The target is a cupin domain-containing protein from Candidatus Kryptonia, possibly just one domain of it, and the binder is a nanobody (VHH).

Target sequence: MKLTRWDKSYKPDVEELKNILRSEGMTPYIWMDEPGTYYGNHSHAFDEVRWVVSGKMRYGVNNEEFVLGPGDRLDLPAGTIHWARVEGDEPVVYLCASK

Starting nanobody: QVQLVESGGGLVQAGGSLRLSCAVSGRTSSIVAMGWFRQAPGKEREFVATIFTRIGLTLYADSVKGRFTISRDTAKNMVFLQMNSLKIEDTALYYCAVGERSGSYPVESESYYDYWGQGTQVTVSS

Predicted structure:
Amino acid sequence: MKLTRWDKSYKPDVEELKNILRSEGMTPYIWMDEPGTYYGNHSHAFDEVRWVVSGKMRYGVNNEEFVLGPGDRLDLPAGTIHWARVEGDEPVVYLCASK
Amino acid sequence: QVQLVESGGGLVQAGGSLRLSCAVSGRTSSIVAMGWFRQAPGKEREFVATIFTRIGLTLYADSVKGRFTISRDTAKNMVFLQMNSLKIEDTALYYCAVGERSGSYPVESESYYDYWGQGTQVTVSS
Repeated sequence: MKLTRWDKSYKPDVEELKNILRSEGMTPYIWMDEPGTYYGNHSHAFDEVRWVVSGKMRYGVNNEEFVLGPGDRLDLPAGTIHWARVEGDEPVVYLCASK
Repeated sequence: QVQLVESGGGLVQAGGSLRLSCAVSGRTSSIVAMGWFRQAPGKEREFVATIFTRIGLTLYADSVKGRFTISRDTAKNMVFLQMNSLKIEDTALYYCAVGERSGSYPVESESYYDYWGQGTQVTVSS
């Protein structure tokens, strides 16, 4: 898996991120989860990208935990077991994309 | 348990503008997103725009970005769609929709939204 932190001085713009994902050959979709939402350990048969626009999401991957905030991107290879939980009291809005 | 009524549709020339309104009534406290979809004859209903009620973030379909603006009046439980630079391909029945929960579907999906209006017709002529 690959974690890429946001390194820009401006807040992530959802259209900019969608265009980047499309230029990588992916089809992005927008998801929103409320505080308290939890996705237990699972995996996908395909490579997937998660890119946070607003709020925070906590991920557990390979016995590591980390929080994605605005602009942080997680690339998950096919078969990677992970869980996810909304961090804090604000909703999270994020892009999910795959080829 | 939630009722939505769209208004503001009509006939307009290409390049013109319209403003759609959606009045939302009933049990509104659990609504997390308010959006607009449209359906042209013989086509699937498609996502146009949404606004998240808690954070105010707005999202647009690629085909309308830069031309349409979604907004809301929280005090009156209304959501609006300002449509500028209208094109013939914008001709459709426009639906207001609201969603009460997260998680099961992407926000661009019809299945994300729990309640729907009857629709208001927008017809763009050359």

The site centres on the target strand from Tyr29 to Asp33. Around it lie a helix bearing Val14, Glu15 and Arg22, loop residues Glu34, Tyr39 and Pro91, and Val93 on another strand. Numbering is sequential along each chain and follows no antibody scheme.

All structures and outcomes here are computed, with binding predicted from a model's scoring of the interface. Each candidate is built on the best design so far, the incumbent, and compared with it. Substitutions are always in the binder and carry forward only when a candidate becomes the incumbent.

## Candidate 1: V107N

Val107 in CDR3 rests against target Ile30 and Trp31 and forms a main-chain hydrogen bond with Ile30. With V107N, predicted affinity falls steeply, and the model cannot place the binder reliably. Asparagine has the same backbone groups, so the likely problem is a polar amide on a hydrophobic surface.

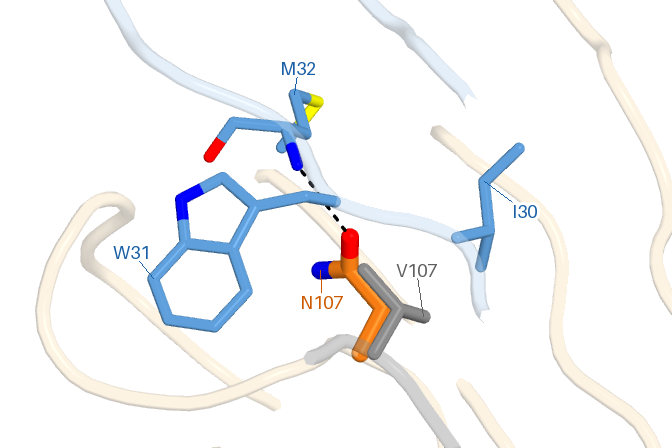
V107N, with the old side chain in gray, the new one in orange and target Ile30, Trp31 and Met32 in blue. The close-ups each come from a single predicted structure, whose polar contacts are dashed; only those that persist from model to model count as bonds in the text.

## Candidate 2: A33L+G103S

Ala33 in CDR1 has no consistent target contact, while Gly103 in CDR3 hydrogen-bonds through its backbone to target Tyr39. The candidate is superior by the score and becomes the incumbent.

Leu33 also makes no lasting contact, and Ser103 only grazes target Trp31, Asp33 and Tyr39. Binder Val32, Arg54 and Ile55 lose contacts with target Glu34, Asp89 and Pro91, respectively. The contacts do not explain the gain, and neither substitution can be credited alone.

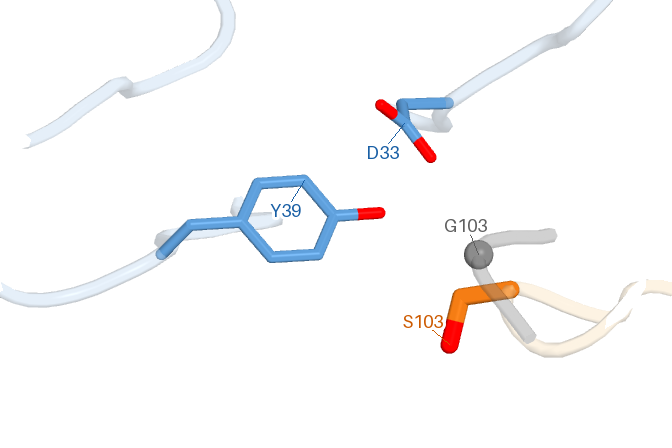
G103S beside target Asp33 and Tyr39.

## Candidate 3: L59E+S104W

Leu59 in CDR2 sits against target Val14 and Ile30, and Ser104 in CDR3 brushes target Trp31. Predicted affinity falls sharply, with no dependable binding pose. Glutamate puts a charge on a nonpolar patch and tryptophan adds considerable bulk, so either could be responsible.

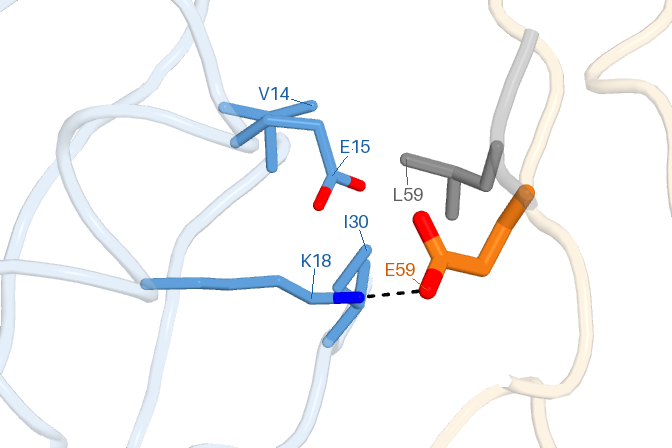
L59E with target Val14, Glu15, Lys18 and Ile30.

## Candidate 4: S103D+P106L

In CDR3, Ser103 lightly touches target Trp31, Asp33 and Tyr39, and Pro106 lies against target Tyr29 and Trp31. By the score, this pair is far inferior.

Leu106 keeps both aromatic contacts, and the backbone of Asp103 bonds to target Glu34 and Thr37. Binder Leu33 and Tyr105 engage target Met32, and Ser104 bonds to target Tyr39, although binder Lys65 loses a salt bridge to target Glu15. An aspartate near the target's acidic Asp33 and Glu34 may cost more than the new contacts return, but it is not tested alone.

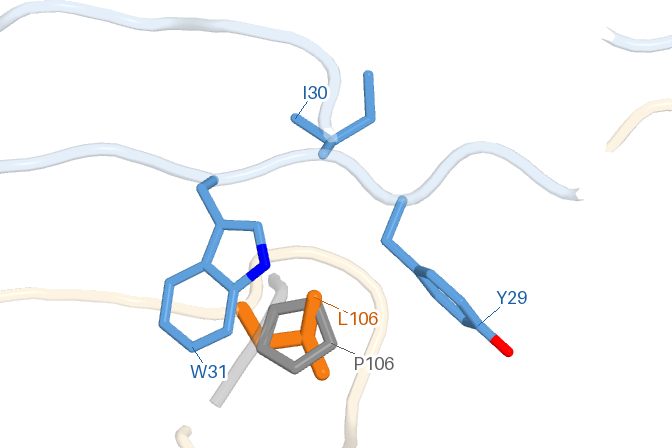
P106L with target Tyr29, Ile30 and Trp31.

## Candidate 5: P106G+E108M

Pro106 contacts target Tyr29 and Trp31. Nearby in CDR3, Glu108 lies along target Tyr29 and Ile30 and hydrogen-bonds to the Ile30 backbone. Predicted affinity falls a long way, and the pose becomes uncertain. Glycine removes packing surface and loosens the loop, while methionine lacks the carboxylate, and both losses plausibly matter.

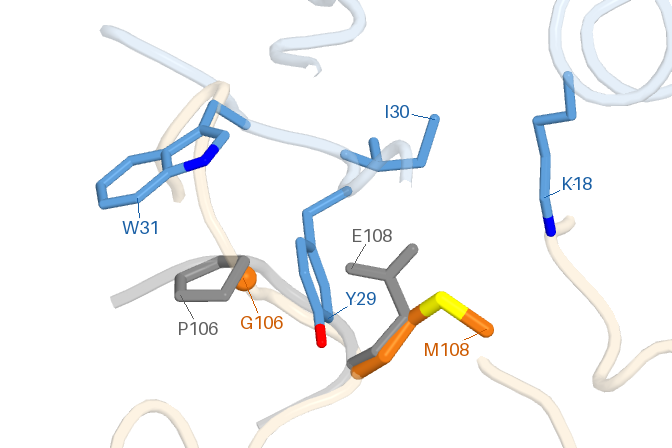
P106G+E108M laid onto the earlier design's pose, with target Lys18, Tyr29, Ile30 and Trp31.

## Candidate 6: L57S

Leu57 in CDR2 makes a hydrophobic contact with target Val93. L57S is much inferior by the score and yields no trustworthy pose. A small polar side chain may leave this surface uncovered, or give the CDR2 loop less support.

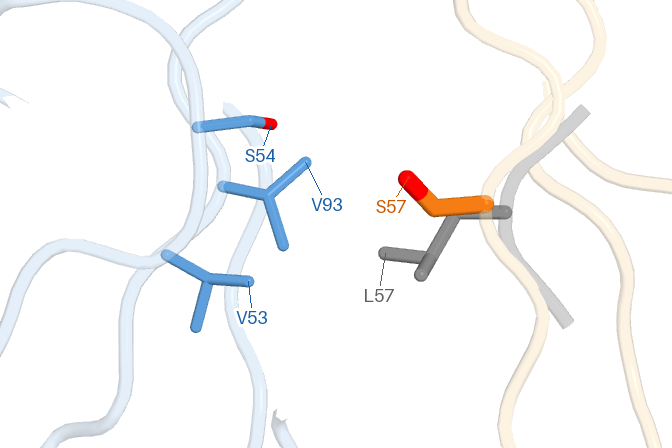
L57S near target Val53, Ser54 and Val93.

## Candidate 7: Y105I+P106K

Tyr105 in CDR3 only skims target Trp31, while Pro106 leans on target Tyr29 and Trp31. Predicted affinity rises greatly, making this the incumbent.

Ile105 forms a main-chain hydrogen bond with target Met32, and Lys106 keeps both aromatic contacts. The backbone of binder Ser103 now bonds to target Glu34 and Thr37. Binder Leu33 reaches target Met32, while Leu57 leaves target Val93.

CDR3 thus runs along the target strand, bonded at Ile30, Met32 and Glu34. Isoleucine favors an extended backbone, and replacing proline lifts a conformational restriction, so either may help the pairing. Similar bonds appear in candidate 4, however, so they cannot be the whole explanation.

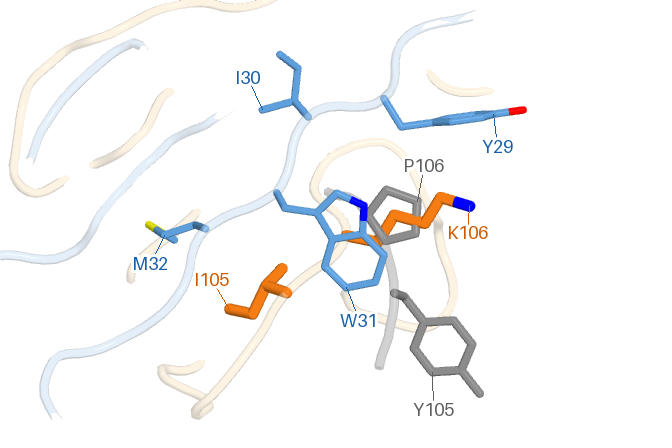
Y105I+P106K along target Tyr29, Ile30, Trp31 and Met32.

## Candidate 8: S103G

Ser103 bonds through its backbone to target Glu34 and Thr37, and S103G restores the starting residue. The candidate is inferior by the score. Gly103 makes the same bonds, so serine's advantage may lie in holding the loop in shape better than flexible glycine does.

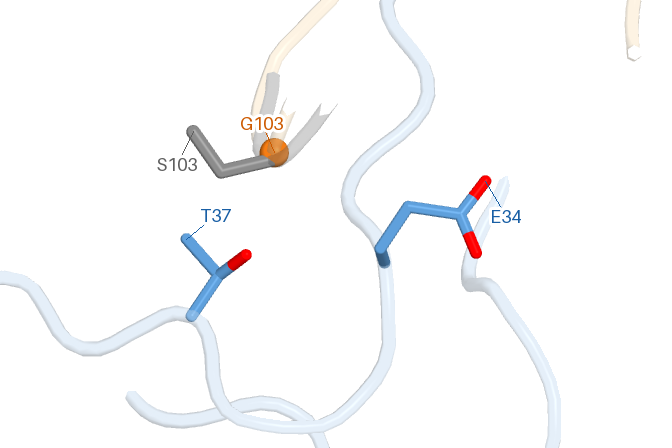
S103G beside target Glu34 and Thr37.

## Candidate 9: V32M

Binder Val32 in CDR1 nestles against target Met32. With V32M, predicted affinity falls heavily.

The new methionine touches target Met32 and Glu34, and binder Leu57, Ser104 and Ile105 gain packing contacts. However, binder Leu33 loses target Met32, and Val107 loses target Trp31. The longer side chain seems to disturb a close fit that the added contacts do not make up for.

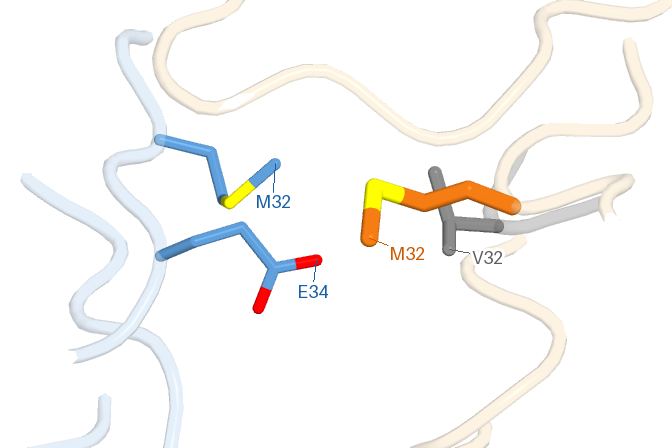
V32M with target Met32 and Glu34.

## Candidate 10: S102T+E108D

Ser102 in CDR3 has marginal contact with target Glu34, and Glu108 both touches target Ile30 and bonds to its backbone. The score rates this pair far inferior, and no reliable complex emerges. Aspartate keeps the charge but may be too short to make the bond, while threonine's extra methyl could also strain the loop.

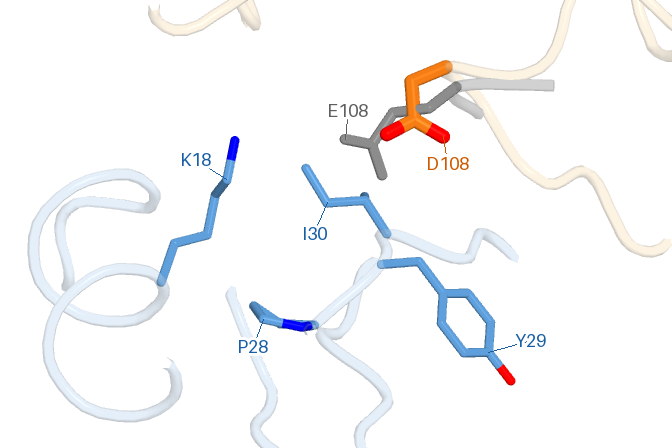
E108D with target Lys18, Pro28, Tyr29 and Ile30.

## Candidate 11: S104F

In the incumbent, Ser104 hydrogen-bonds to target Asp33 and Tyr39. S104F brings a large fall in predicted affinity and leaves the binder's placement unresolved. Phenylalanine has no hydroxyl to make those bonds, and its ring may also crowd the site.

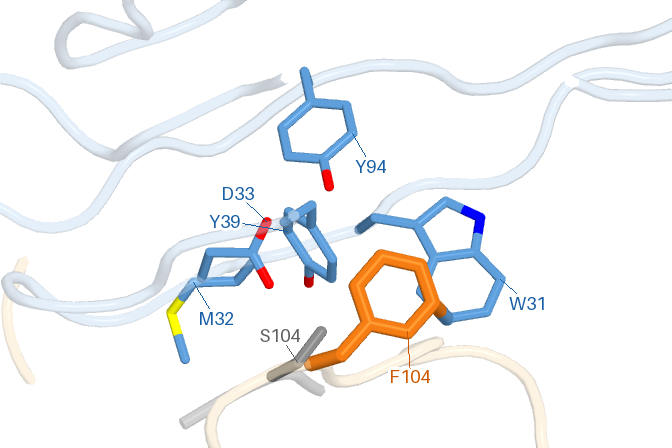
S104F among target Trp31, Met32, Asp33, Tyr39 and Tyr94.

## Candidate 12: F52H+I55V

In CDR2, Phe52 covers target Met32 and Val93, while Ile55 just brushes target Ser54 and Val93. The result is greatly inferior by the score.

His52 retains only target Met32, Val55 meets target Pro91, and Leu57 regains target Val93. Binder Val32 loses target Met32, and Val107 loses target Trp31. A smaller, more polar ring probably suits this hydrophobic patch less well, though I55V may share the cost.

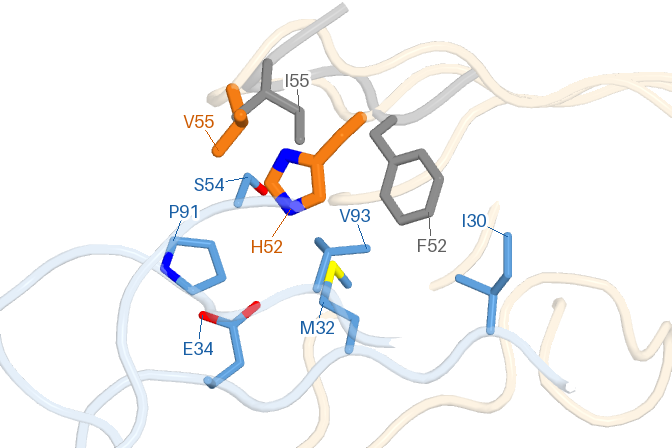
F52H+I55V with target Ile30, Met32, Glu34, Ser54, Pro91 and Val93.

## Candidate 13: T58S+R101N

Thr58 in CDR2 makes glancing contact with target Val14, and Arg101 in CDR3 lies against target Glu34. Predicted affinity falls substantially.

Ser58 still grazes target Val14, but Asn101 scarcely reaches target Glu34. Binder Ile105 gains packing with target Met32 as Leu33 loses it. Removing a long, positive side chain beside a glutamate is the likelier cause, although the two substitutions are not separated.

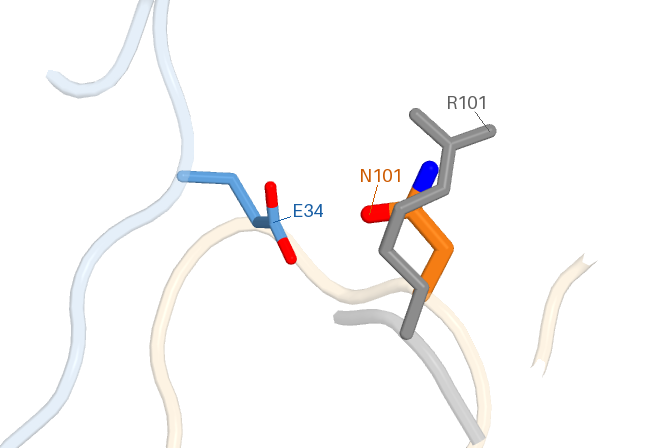
R101N beside target Glu34.

## Candidate 14: F52M+E108L

Phe52 rests on target Met32 and Val93, and Glu108 holds target Ile30 by packing and a hydrogen bond. By the score, the candidate is inferior by a wide margin.

Met52 keeps both partners and binder Ser104 gains packing with target Trp31, but Leu108 loses the bond and nearly all contact with target Ile30. That points toward position 108, without ruling out a need for the aromatic ring at 52.

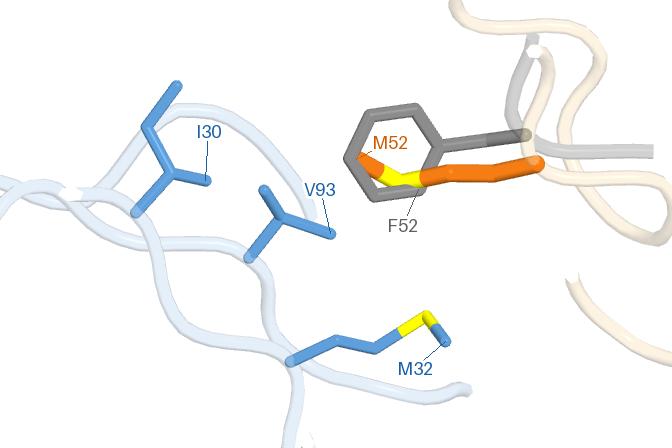
F52M with target Ile30, Met32 and Val93.

## Candidate 15: S104R+Y112F

Ser104 bonds to target Asp33 and Tyr39, and Tyr112 in CDR3 contacts target Trp31. Here predicted affinity falls markedly.

Arg104 lies against target Trp31 and Tyr39 without replacing serine's hydrogen bonds. Phe112 has no persistent target contact, and binder Ser103 loses its main-chain bond to target Glu34. Arginine may be too long to use the nearby aspartate, and the missing tyrosine hydroxyl may also count.

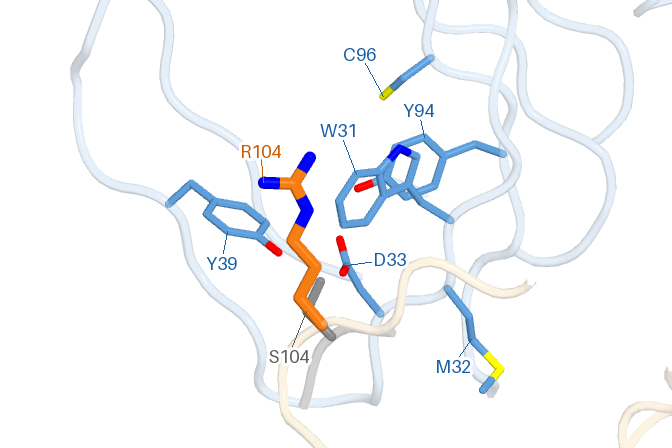
S104R among target Trp31, Met32, Asp33, Tyr39, Tyr94 and Cys96.

## Candidate 16: S104A

S104A removes just the hydroxyl from the serine that bonds to target Asp33 and Tyr39. The score finds it much inferior.

Ala104 touches target Trp31, but both bonds are gone, as are those from binder Ser103 to target Glu34 and Thr37. Since alanine adds no bulk, the hydroxyl itself appears to anchor this stretch of CDR3. Its absence is common to all the replacements tried here.

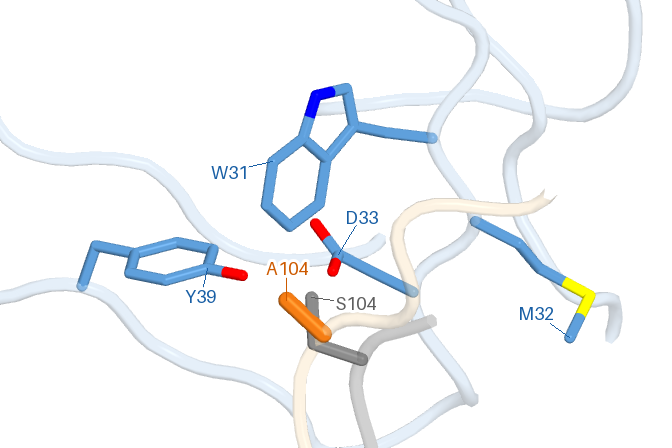
S104A with target Trp31, Met32, Asp33 and Tyr39.

## Candidate 17: S109D

Ser109 in CDR3 makes no regular contact with the target. With S109D, predicted affinity rises, and the candidate takes over as the incumbent. Asp109 also stays clear of the target, so direct contacts do not account for the gain. An effect on loop shape or longer-range electrostatics is possible.

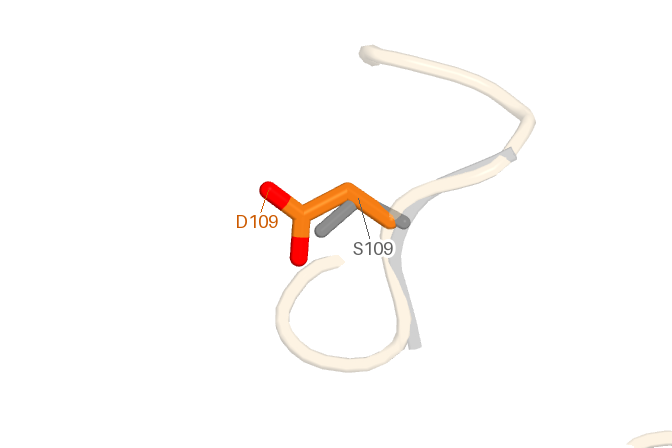
S109D, with no target residue close enough to be drawn.

## Candidate 18: R54S+V107I

Arg54 in CDR2 forms a salt bridge with target Glu34 and touches target Pro91. Val107 pairs with the backbone of target Ile30 and packs against Ile30 and Trp31. Predicted affinity falls considerably.

Ser54 loses the bridge and only skims target Pro91. Ile107 keeps its hold on target Ile30 but trades Trp31 for Met32. Binder Val32 and Leu33 both lose target Met32, while Ser104 and Ile105 gain packing. The lost charge pair and the rearranged hydrophobic contacts are both plausible causes.

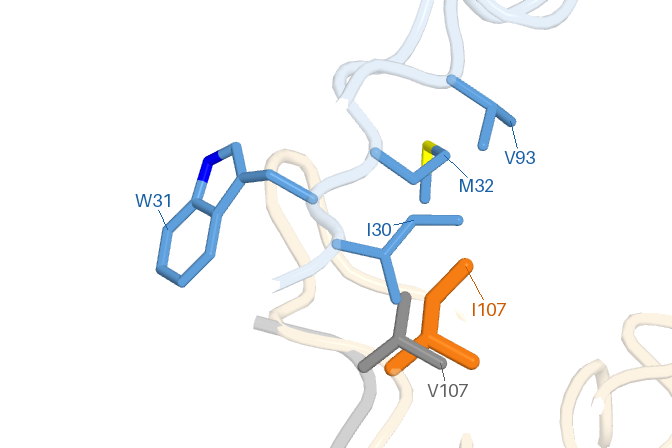
V107I with target Ile30, Trp31, Met32 and Val93.

## The resulting design

The best design is candidate 17, which carries A33L+G103S+Y105I+P106K+S109D. It is far superior to the starting nanobody by the score, and its interface is predicted with confidence.

Final sequence: QVQLVESGGGLVQAGGSLRLSCAVSGRTSSIVLMGWFRQAPGKEREFVATIFTRIGLTLYADSVKGRFTISRDTAKNMVFLQMNSLKIEDTALYYCAVGERSSSIKVEDESYYDYWGQGTQVTVSS

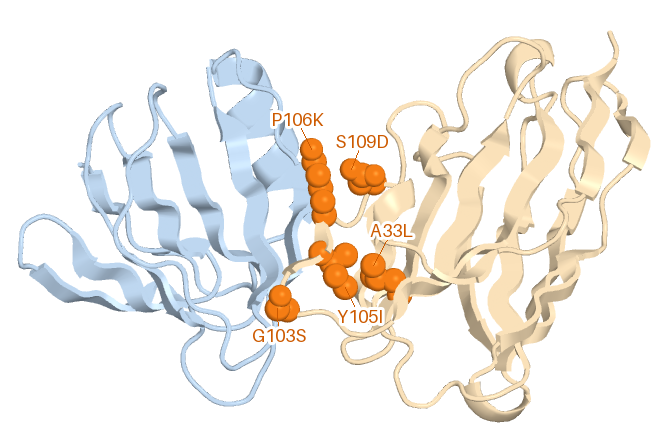
The final complex, with the target in pale blue, the binder in pale orange and side chains that differ from the start as orange spheres.

## What this target wants

The predictions favor a CDR3 that pairs with the target strand, with binder Val107, Ile105 and Ser103 bonding through their backbones to target Ile30, Met32 and Glu34. The clearest side-chain preferences are a small hydroxyl at 104, facing target Asp33 and Tyr39, and a compact hydrophobe at 107. Serine is preferred to glycine at 103. Ile105 and Lys106 are supported as a pair, with Lys106 and Tyr112 lying against target Trp31. Glutamate looks best kept at 108, though its replacements are tested only alongside other substitutions.

Around this core, the predictions favor nonpolar cover: binder Val32, Leu33 and Phe52 over target Met32, Phe52 also over Val93, and Leu59 over Val14 and Ile30. Leucine is preferred to serine at 57, even though its contact comes and goes. At the edges, binder Arg54 and Arg101 form salt bridges with target Glu34, while framework Asp62 and Lys65 pair with target Arg22 and Glu15, respectively. Asp109 is favored without touching the target.

The predictions argue against polar side chains on the hydrophobic patches, a longer residue at binder position 32, and losing the hydroxyl at 104. Less certainly, they discourage an acid at 103 and removing either arginine beside target Glu34. Extra contacts are a poor guide when they displace those that hold CDR3 along the strand.